Q: The target is a phosphoesterase from Planctomycetota, possibly a single domain of it.

Target sequence: MQLAVRLFTRHYARVKLGILSDSHGRHERTNKAVQLLLANGASELAHCGDIETEQVIDQLAGITAHLVFGNCDPDWRVLSRYALGLGVLVQHPLARFECGGRAFAMTHGHDSDCVAAALKEGVDYLLHGHTHVCRDERHGATRIINPGALHRASEFTVALLDTDSDELQFLVVA

Starting minibinder: MDDDELSQEIPRLMRKVYRKLGGEPSEEEKEKFKKEVEELEEKAKKSSNIFIKRAMKTLKKLYENL

Co-folded model of the target and the binder:
């Protein structure tokens, strides 16, 4: 058995993606949210924007994490430089990435043109925030997910996506 | 130092070290950061908290780039 063959077949390894959004500077709650996602098996993270502070970005350190900025991030270029310095993967205002062999687009959701552009690309998943309301809908072959919010919501939530089975869970953050 | 304190102190030092990246910190400044990193690392070895372990790795990478 060749080592190279085993290496290539493993690039589609099962990944659970932890999805969170709308921290609005609440770095302690964001920390609890990330810990909850990791405890439930997440190995990558996606934050859909409205970060506001470097302290929220700190909670994404040391793991593969994707980040966009939202409408409450007016100084996003400063925050982006910090996030990139910590190794966080920033693509603003629209992120495109692969996770577990699935194609993702992510945008905050306040810019309807970005949302429309992402849907036209035909990705497997479109991730967004902004509304502070959990969402799990299908639009053609694309699944649209909003994990809810970590601020100004009746319940604070995150989402855990199993990229192999397509199972999605919403988890309540205390 | 407990996990709650480490969860605050490690990111605080990450931000301090980050502010010096791309500059030319003095050997005295680098030695001060080294001591702080080593002290936090020693305390973090006692923790099983995944965030503390991840943040500590990130802090060490930042320091190595000074």
């Amino acid at each position: 058995m060749q080592l190279a063959v085993r290496l290539f077949t493993r690039h589609y390894a099962r990944v659970k993606l932890g999805i969170l959004s709308d921290s609005h500077g609440r770095h302690e709650r964001t920390n609890k949210a990330v810990q909850l996602l990791l405890a439930n098996g997440a190995s990558e993270l996606a934050h859909c924007g409205d970060i506001e502070t470097e302290q929220v970005i700190d909670q994404l350190a040391g793991i593969t994490a994707h980040l966009v900025f939202g409408n409450c991030d007016p100084d996003w270029r400063v925050l982006s430089r910090y996030a990139l310095g910590l190794g966080v993967l920033v693509q603003h205002p629209l992120a495109r990435f692969e996770c577990g062999g699935r194609a993702f687009a992510m945008t905050h959701g306040h810019d309807s043109d970005c949302v429309a552009a992402a849907l036209k690309e035909g990705v497997d998943y479109l991730l967004h925030g902004h509304t502070h309301v959990c969402r799990d809908e299908r639009h053609g072959a694309t699944r649209i997910i909003n994990p809810g919010a970590l601020h100004r919501a009746s319940e604070f939530t995150v989402a855990l996506l199993d990229t192999d089975s397509d199972e999605l869970q919403f988890l309540v953050v205390a | 130092m407990d996990d709650d304190e480490l969860s605050q102190e490690i990111p605080r030092l990450m931000r301090k070290v980050y502010r010096k990246l791309g500059g030319e910190p003095s050997e005295e400044e680098k030695e001060k950061f080294k001591k702080e990193v080593e002290e936090l690392e020693e305390k973090a070895k006692k923790s099983s908290n995944i965030f503390i372990k991840r943040a500590m790795k990130t802090l060490k990478k930042l320091y190595e780039n000074l």

A: Every structure and binding effect discussed here is computed rather than measured.

Q: What does Pro11→Leu/Phe51→Asp do to the binder?

A: It is predicted to bind much more weakly. In the starting design, our reference, Pro11 in the first helix rests against target Asp58, and Phe51 in the third helix against target Gln59. The candidate has no reliable placement. Replacing an aromatic ring with a charge could be costly, but the two mutations cannot be separated.

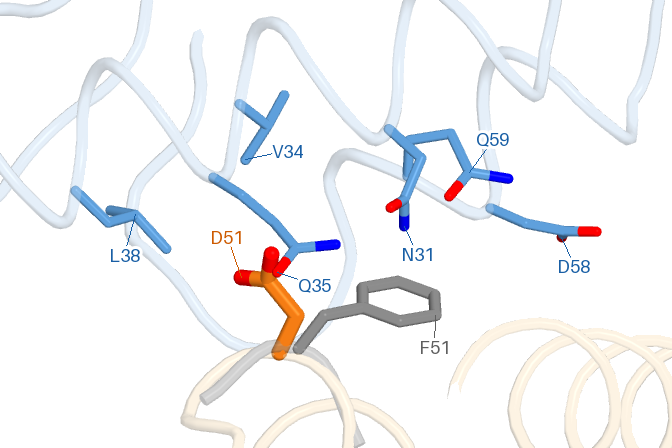
Phe51→Asp overlaid on the reference pose near target Val34, Gln35, Leu38 and Gln59, with the old side chain gray, the new one orange and target residues blue. In every panel, a dashed line is a polar contact in that particular model; a bond that most other predictions lack is treated as absent in the text.

Q: And Arg15→Gln/Arg54→Lys?

A: This candidate comes out far behind in the prediction. Binder Arg15 forms a salt bridge with target Asp58 and contacts Gln55 and Tyr82. Binder Arg54 lies against target Leu38, Gly62 and Ile63 and hydrogen-bonds to the Ala61 backbone. With both shortened, the pose becomes uncertain, and either mutation could be responsible.

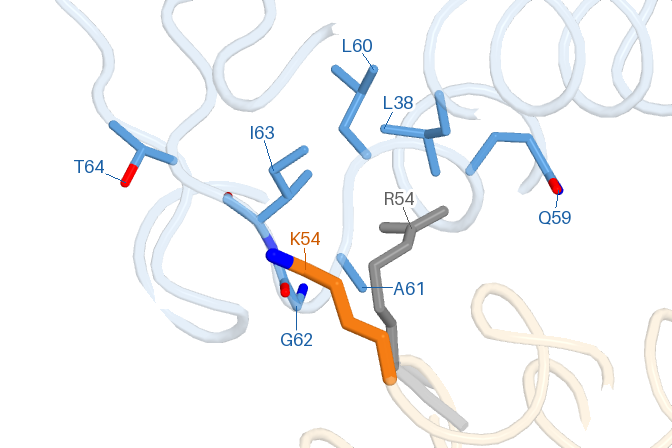
Arg54→Lys overlaid on the reference pose near target Leu38, Ala61, Gly62 and Ile63.

Q: How does Gln8→Met/Ile50→Leu fare?

A: The predicted effect is positive, and this becomes the reference. Binder Gln8 only grazed target His27 and Glu28, whereas Met8 settles against Glu28 and Asn31. Leu50 makes fuller contact with target Leu38 than Ile50 did. Binder Ser7 gains hydrogen bonds to target Asn31 and Gln35, although Tyr18 loses one to the target's Arg81 backbone. Closer packing may explain the gain, with the credit belonging to the pair.

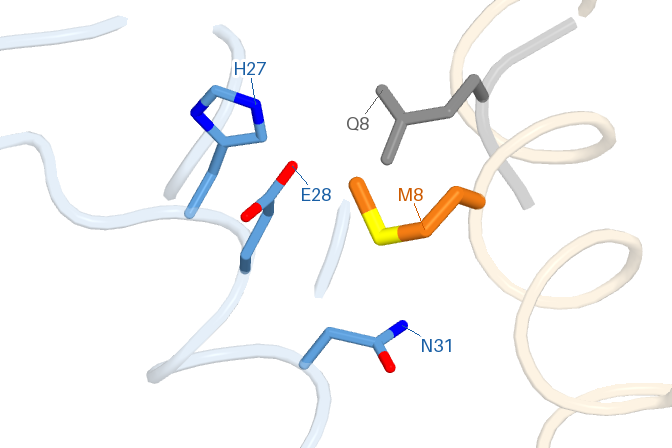
Gln8→Met beside target His27, Glu28 and Asn31.

Q: What about Ser7→Val/Pro11→Glu?

A: Predicted binding is far weaker, with no dependable pose. Valine lacks the hydroxyl that Ser7 offers target Asn31 and Gln35. Glutamate brings a negative charge where Pro11 brushed target Asp58 and Gln59. Repulsion from Asp58 is plausible, though this pair does not isolate it.

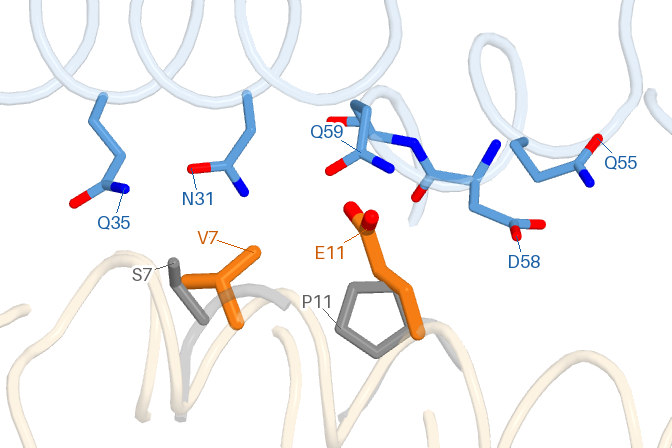
Ser7→Val/Pro11→Glu overlaid on the reference pose near target Asn31, Gln35, Asp58 and Gln59.

Q: What happens with Tyr18→Trp, in the first helix?

A: It comes out behind in the prediction. Tyr18 lies against target Tyr82, Gly85 and Leu86, and tryptophan keeps only the first two. Binder Thr58 regains contact with target Ala61, while Ser7 loses its hydrogen bonds. The larger ring may fit this patch less well and shift the binder.

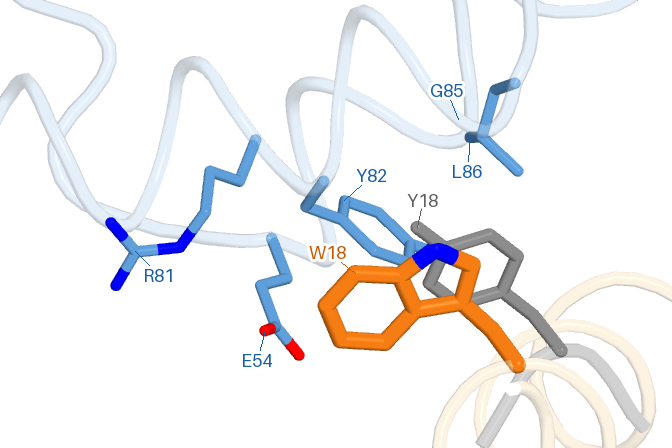
Tyr18→Trp beside target Tyr82, Gly85 and Leu86.

Q: And Phe51→His?

A: The predicted effect is strongly negative. In the current reference, Phe51 nestles among target Val34, Gln35, Leu38 and Gln59, but with histidine the binder finds no convincing position. This partly greasy patch seems to prefer a hydrophobic ring to a smaller, polar one.

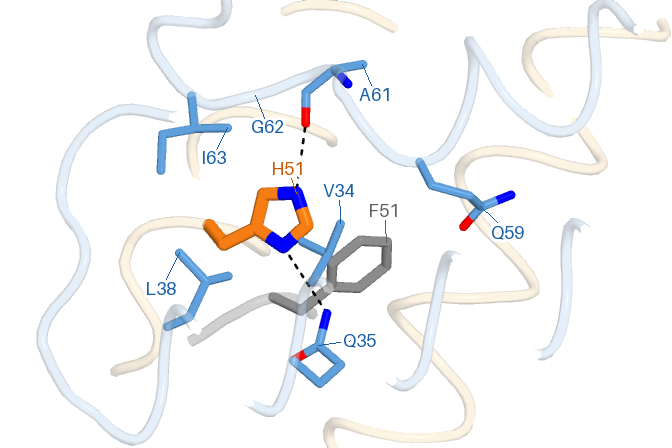
Phe51→His beside target Val34, Gln35, Leu38 and Gln59.

Q: What does Leu62→Met do, in the third helix?

A: The candidate is predicted to bind much more weakly. Methionine actually makes closer contact with target Leu86, which Leu62 only skimmed. However, binder Arg15 loses target Tyr82, and binder Tyr18 loses Leu86. The longer side chain may disturb the first helix's seating, though the contacts hardly explain so large a drop.

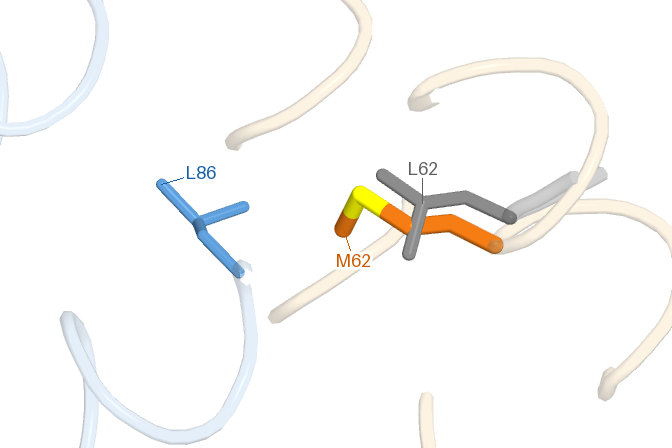
Leu62→Met beside target Leu86.

Q: How about Phe51→Ala/Arg54→Met?

A: It falls far behind in the prediction, and its placement is unreliable. Alanine removes the ring that lay by target Val34 and Leu38, while methionine replaces the arginine alongside target Gly62 and Ile63. Losing the ring is a likely contributor, given the histidine result, but methionine's share is unknown.

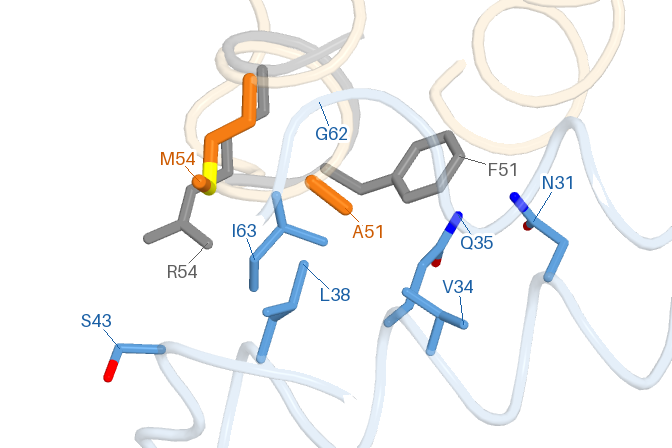
Phe51→Ala/Arg54→Met beside target Val34, Leu38, Gly62 and Ile63.

Q: And Arg54→Glu on its own?

A: Weaker binding is predicted. Arginine reaches both Gly62 and Ile63 in a target loop, while glutamate touches only Gly62. The mutation both shortens the side chain and reverses its charge, and the contacts do not reveal which matters.

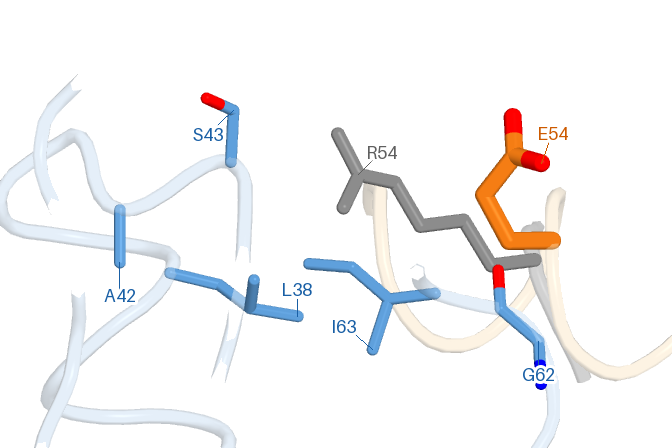
Arg54→Glu beside target Leu38, Gly62 and Ile63.

Q: What comes of Arg15→Ala/Tyr18→Phe?

A: The predicted effect is large and negative, leaving no trustworthy pose. Alanine can neither form the salt bridge to target Asp58 nor reach as arginine does toward Gln55 and Tyr82. Phenylalanine keeps a ring for the target's Tyr82 and Leu86 patch but drops the hydroxyl. Alanine is the more drastic substitution, though neither is tested alone.

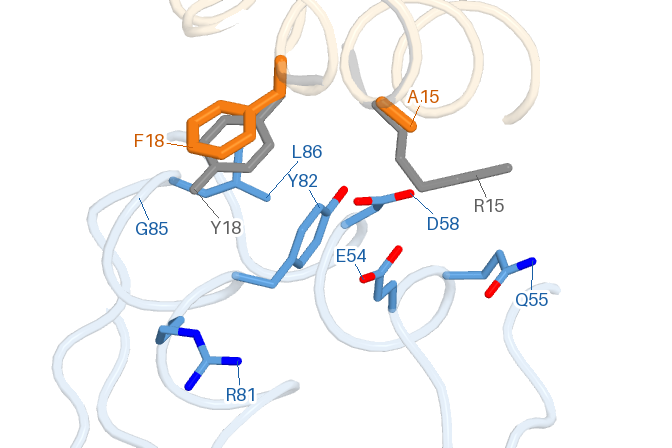
Arg15→Ala/Tyr18→Phe overlaid on the reference pose near target Gln55, Asp58, Tyr82 and Leu86.

Q: And Arg19→Glu, in the first helix?

A: This candidate is predicted to bind far more weakly. Arg19 forms a salt bridge with target Glu54, and the mutation puts two negative charges close together instead. Turning attraction into repulsion probably accounts for the loss.

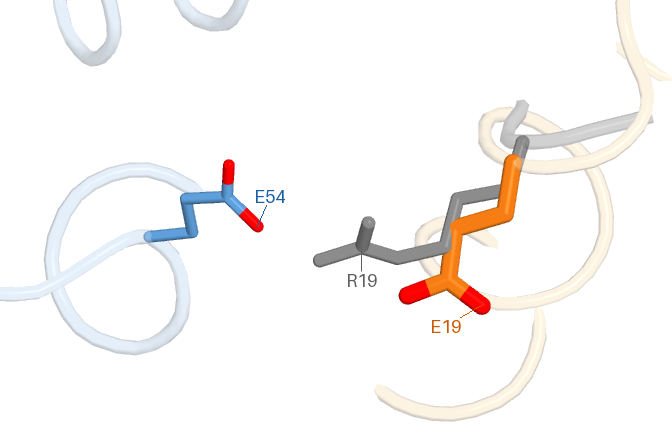
Arg19→Glu beside target Glu54.

Q: What about Pro11→Tyr/Tyr18→Glu?

A: The prediction puts it far behind, without a settled pose. Tyrosine adds bulk where Pro11 just brushed target Asp58 and Gln59. Glutamate replaces the ring covering target Tyr82, Gly85 and Leu86 with a charge that is costly to bury. Either could spoil the fit.

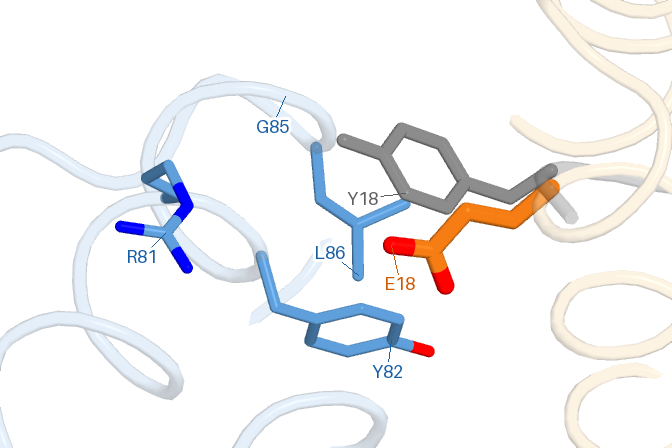
Tyr18→Glu overlaid on the reference pose near target Tyr82, Gly85 and Leu86.

Q: How does Arg15→Lys fare?

A: Its predicted effect is strongly negative. Lysine keeps the charge that pairs with target Asp58, yet no reliable complex emerges. Positive charge alone therefore seems insufficient. Arginine's flat end, with its several hydrogen-bond donors, may fit among target Gln55, Asp58 and Tyr82 in a way that lysine's compact amine cannot.

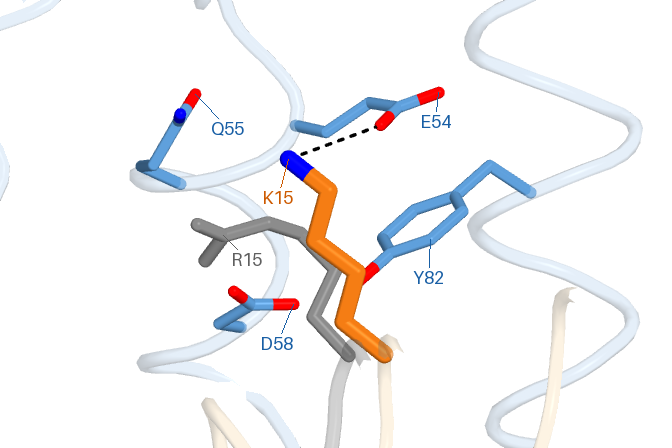
Arg15→Lys beside target Gln55, Asp58 and Tyr82.

Q: And Pro11→Arg/Arg15→Asn?

A: Much weaker binding is predicted, and the pose is again uncertain. Arginine at position 11 could in principle reach target Asp58, but it does not rescue a binder whose Arg15, the original partner, becomes a short, neutral asparagine. The individual effects remain unresolved.

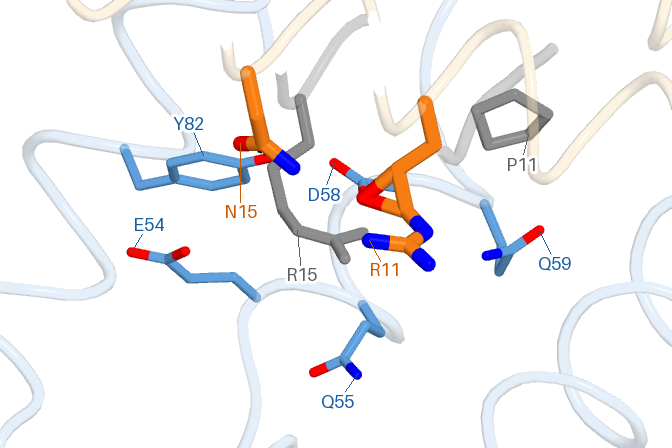
Pro11→Arg/Arg15→Asn beside target Gln55, Asp58, Gln59 and Tyr82.

Q: What does Arg54→Asn do?

A: It is predicted to bind more tightly and becomes the reference, keeping Met8 and Leu50. Asparagine retains target Gly62 and gives up Ile63. Binder Lys57 now hydrogen-bonds to the target's Gly62 backbone, and binder Thr58 meets target Ala61 and Leu86, while Ser7's hydrogen bonds disappear. A small, neutral residue may let the third helix settle against the loop. Glutamate also lost Ile63, so that loss alone is unlikely to explain its setback.

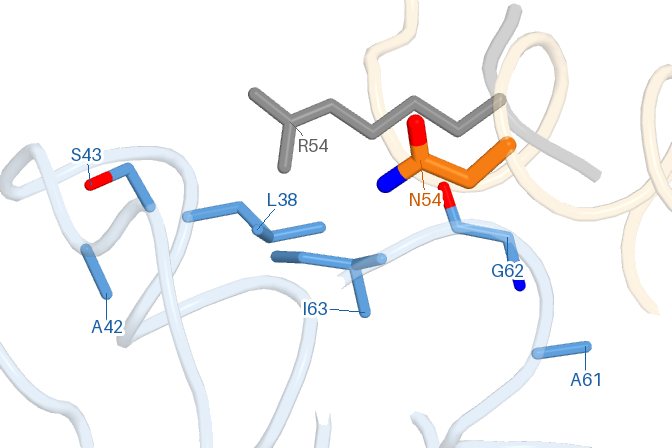
Arg54→Asn beside target Ala61, Gly62 and Ile63.

Q: And Leu62→Phe?

A: It comes out behind in the prediction. Both side chains contact target Leu86, but with phenylalanine, binder Lys57 loses its bond to target Gly62, Thr58 loses target Ala61, and Pro11 loses target Asp58. Ser7's hydrogen bonds return without making up the difference. As with methionine, a longer side chain may unsettle contacts elsewhere.

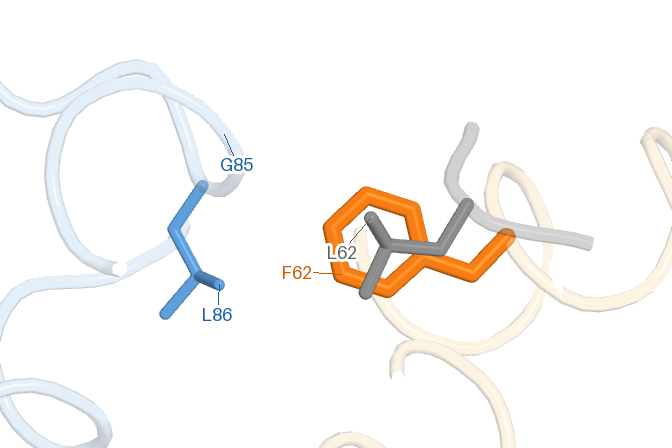
Leu62→Phe beside target Gly85 and Leu86.

Q: What happens with Arg15→Glu?

A: The candidate is predicted to bind much more weakly and has no credible pose. The salt-bridge partner of target Asp58 becomes an acid itself, with target Glu54 also nearby, so charge repulsion is a likely cause.

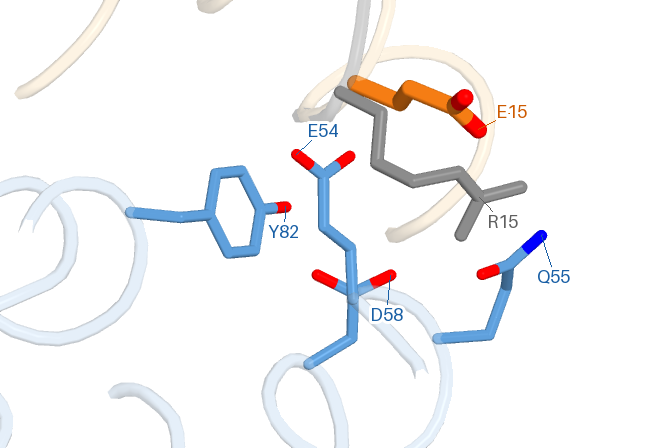
Arg15→Glu overlaid on the reference pose near target Glu54, Gln55, Asp58 and Tyr82.

Q: And Arg15→His?

A: Predicted binding is essentially unchanged, so the reference keeps arginine. Histidine gives up the salt bridge to target Asp58, but lies against Glu54 and Gln55 and hydrogen-bonds to Gln55 and Tyr82. Elsewhere, binder Ser7 regains hydrogen bonds and Lys57 loses its own. The salt bridge thus appears replaceable. Histidine and arginine share a flat, nitrogen-bearing group, which may be what lysine and glutamate lack.

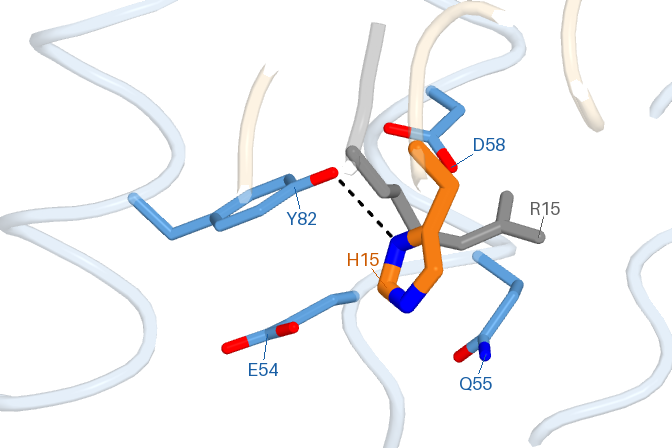
Arg15→His beside target Glu54, Gln55, Asp58 and Tyr82.

Q: What about Ser7→Ile?

A: It comes out ahead in the prediction and becomes the reference. Like serine in the preceding reference, isoleucine only grazes target Asn31 and Gln35, and binder Phe51 loses its contact with Gln35. These contacts do not explain the gain. The result does suggest that serine's hydroxyl is dispensable in this design.

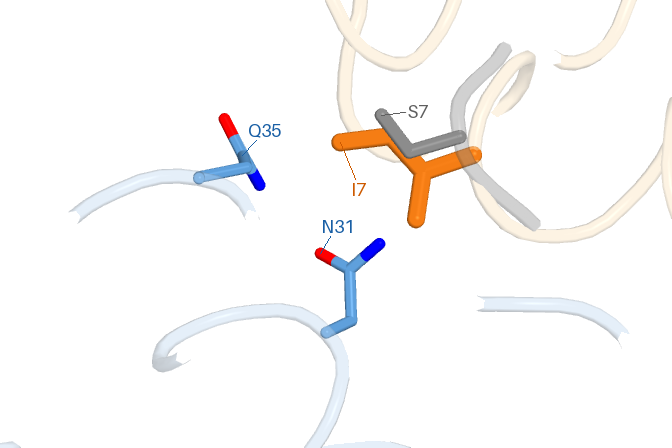
Ser7→Ile beside target Asn31 and Gln35.

Q: Which design is best overall?

A: The one carrying Ser7→Ile/Gln8→Met/Ile50→Leu/Arg54→Asn. It is predicted to bind much more tightly than the starting design, with a confidently modelled interface.

Final sequence: MDDDELIMEIPRLMRKVYRKLGGEPSEEEKEKFKKEVEELEEKAKKSSNLFIKNAMKTLKKLYENL

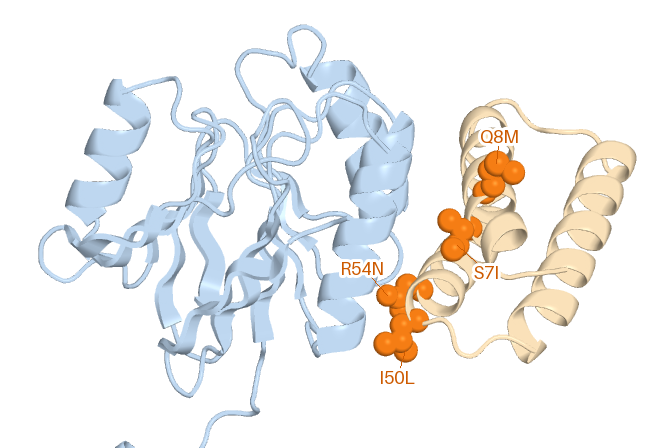
The final complex, with the target pale blue, the binder pale orange and the side chains that differ from the start shown as orange spheres.

Q: What does this target want from a binder?

A: On the binder's first helix, the predictions favor Arg19 opposite target Glu54 and a flat hydrogen-bonding side chain at position 15: arginine paired with target Asp58, or histidine bonded to Gln55 and Tyr82. They prefer tyrosine to tryptophan at position 18, against target Tyr82. Binder Met14, never varied, contacts target Asp58, Ala61 and Leu86. Isoleucine is favored at position 7 for unclear reasons.

On the third helix, they favor a hydrophobic ring at position 51 by target Gln59, small, neutral Asn54 by target Gly62, and leucine at position 62 against target Leu86. Binder Lys57 and Thr58 hydrogen-bond to the target's Gly62 backbone, and binder Asn49, in the preceding loop, to target Gln35. Leu50, against target Leu38, is supported only together with Met8.

The predictions disfavor glutamate at binder positions 15, 19 and 54, lysine at 15, histidine at 51, and methionine or phenylalanine at 62. Every candidate replacing Pro11 also fares poorly, but always with a second mutation, so keeping that proline is only a precaution.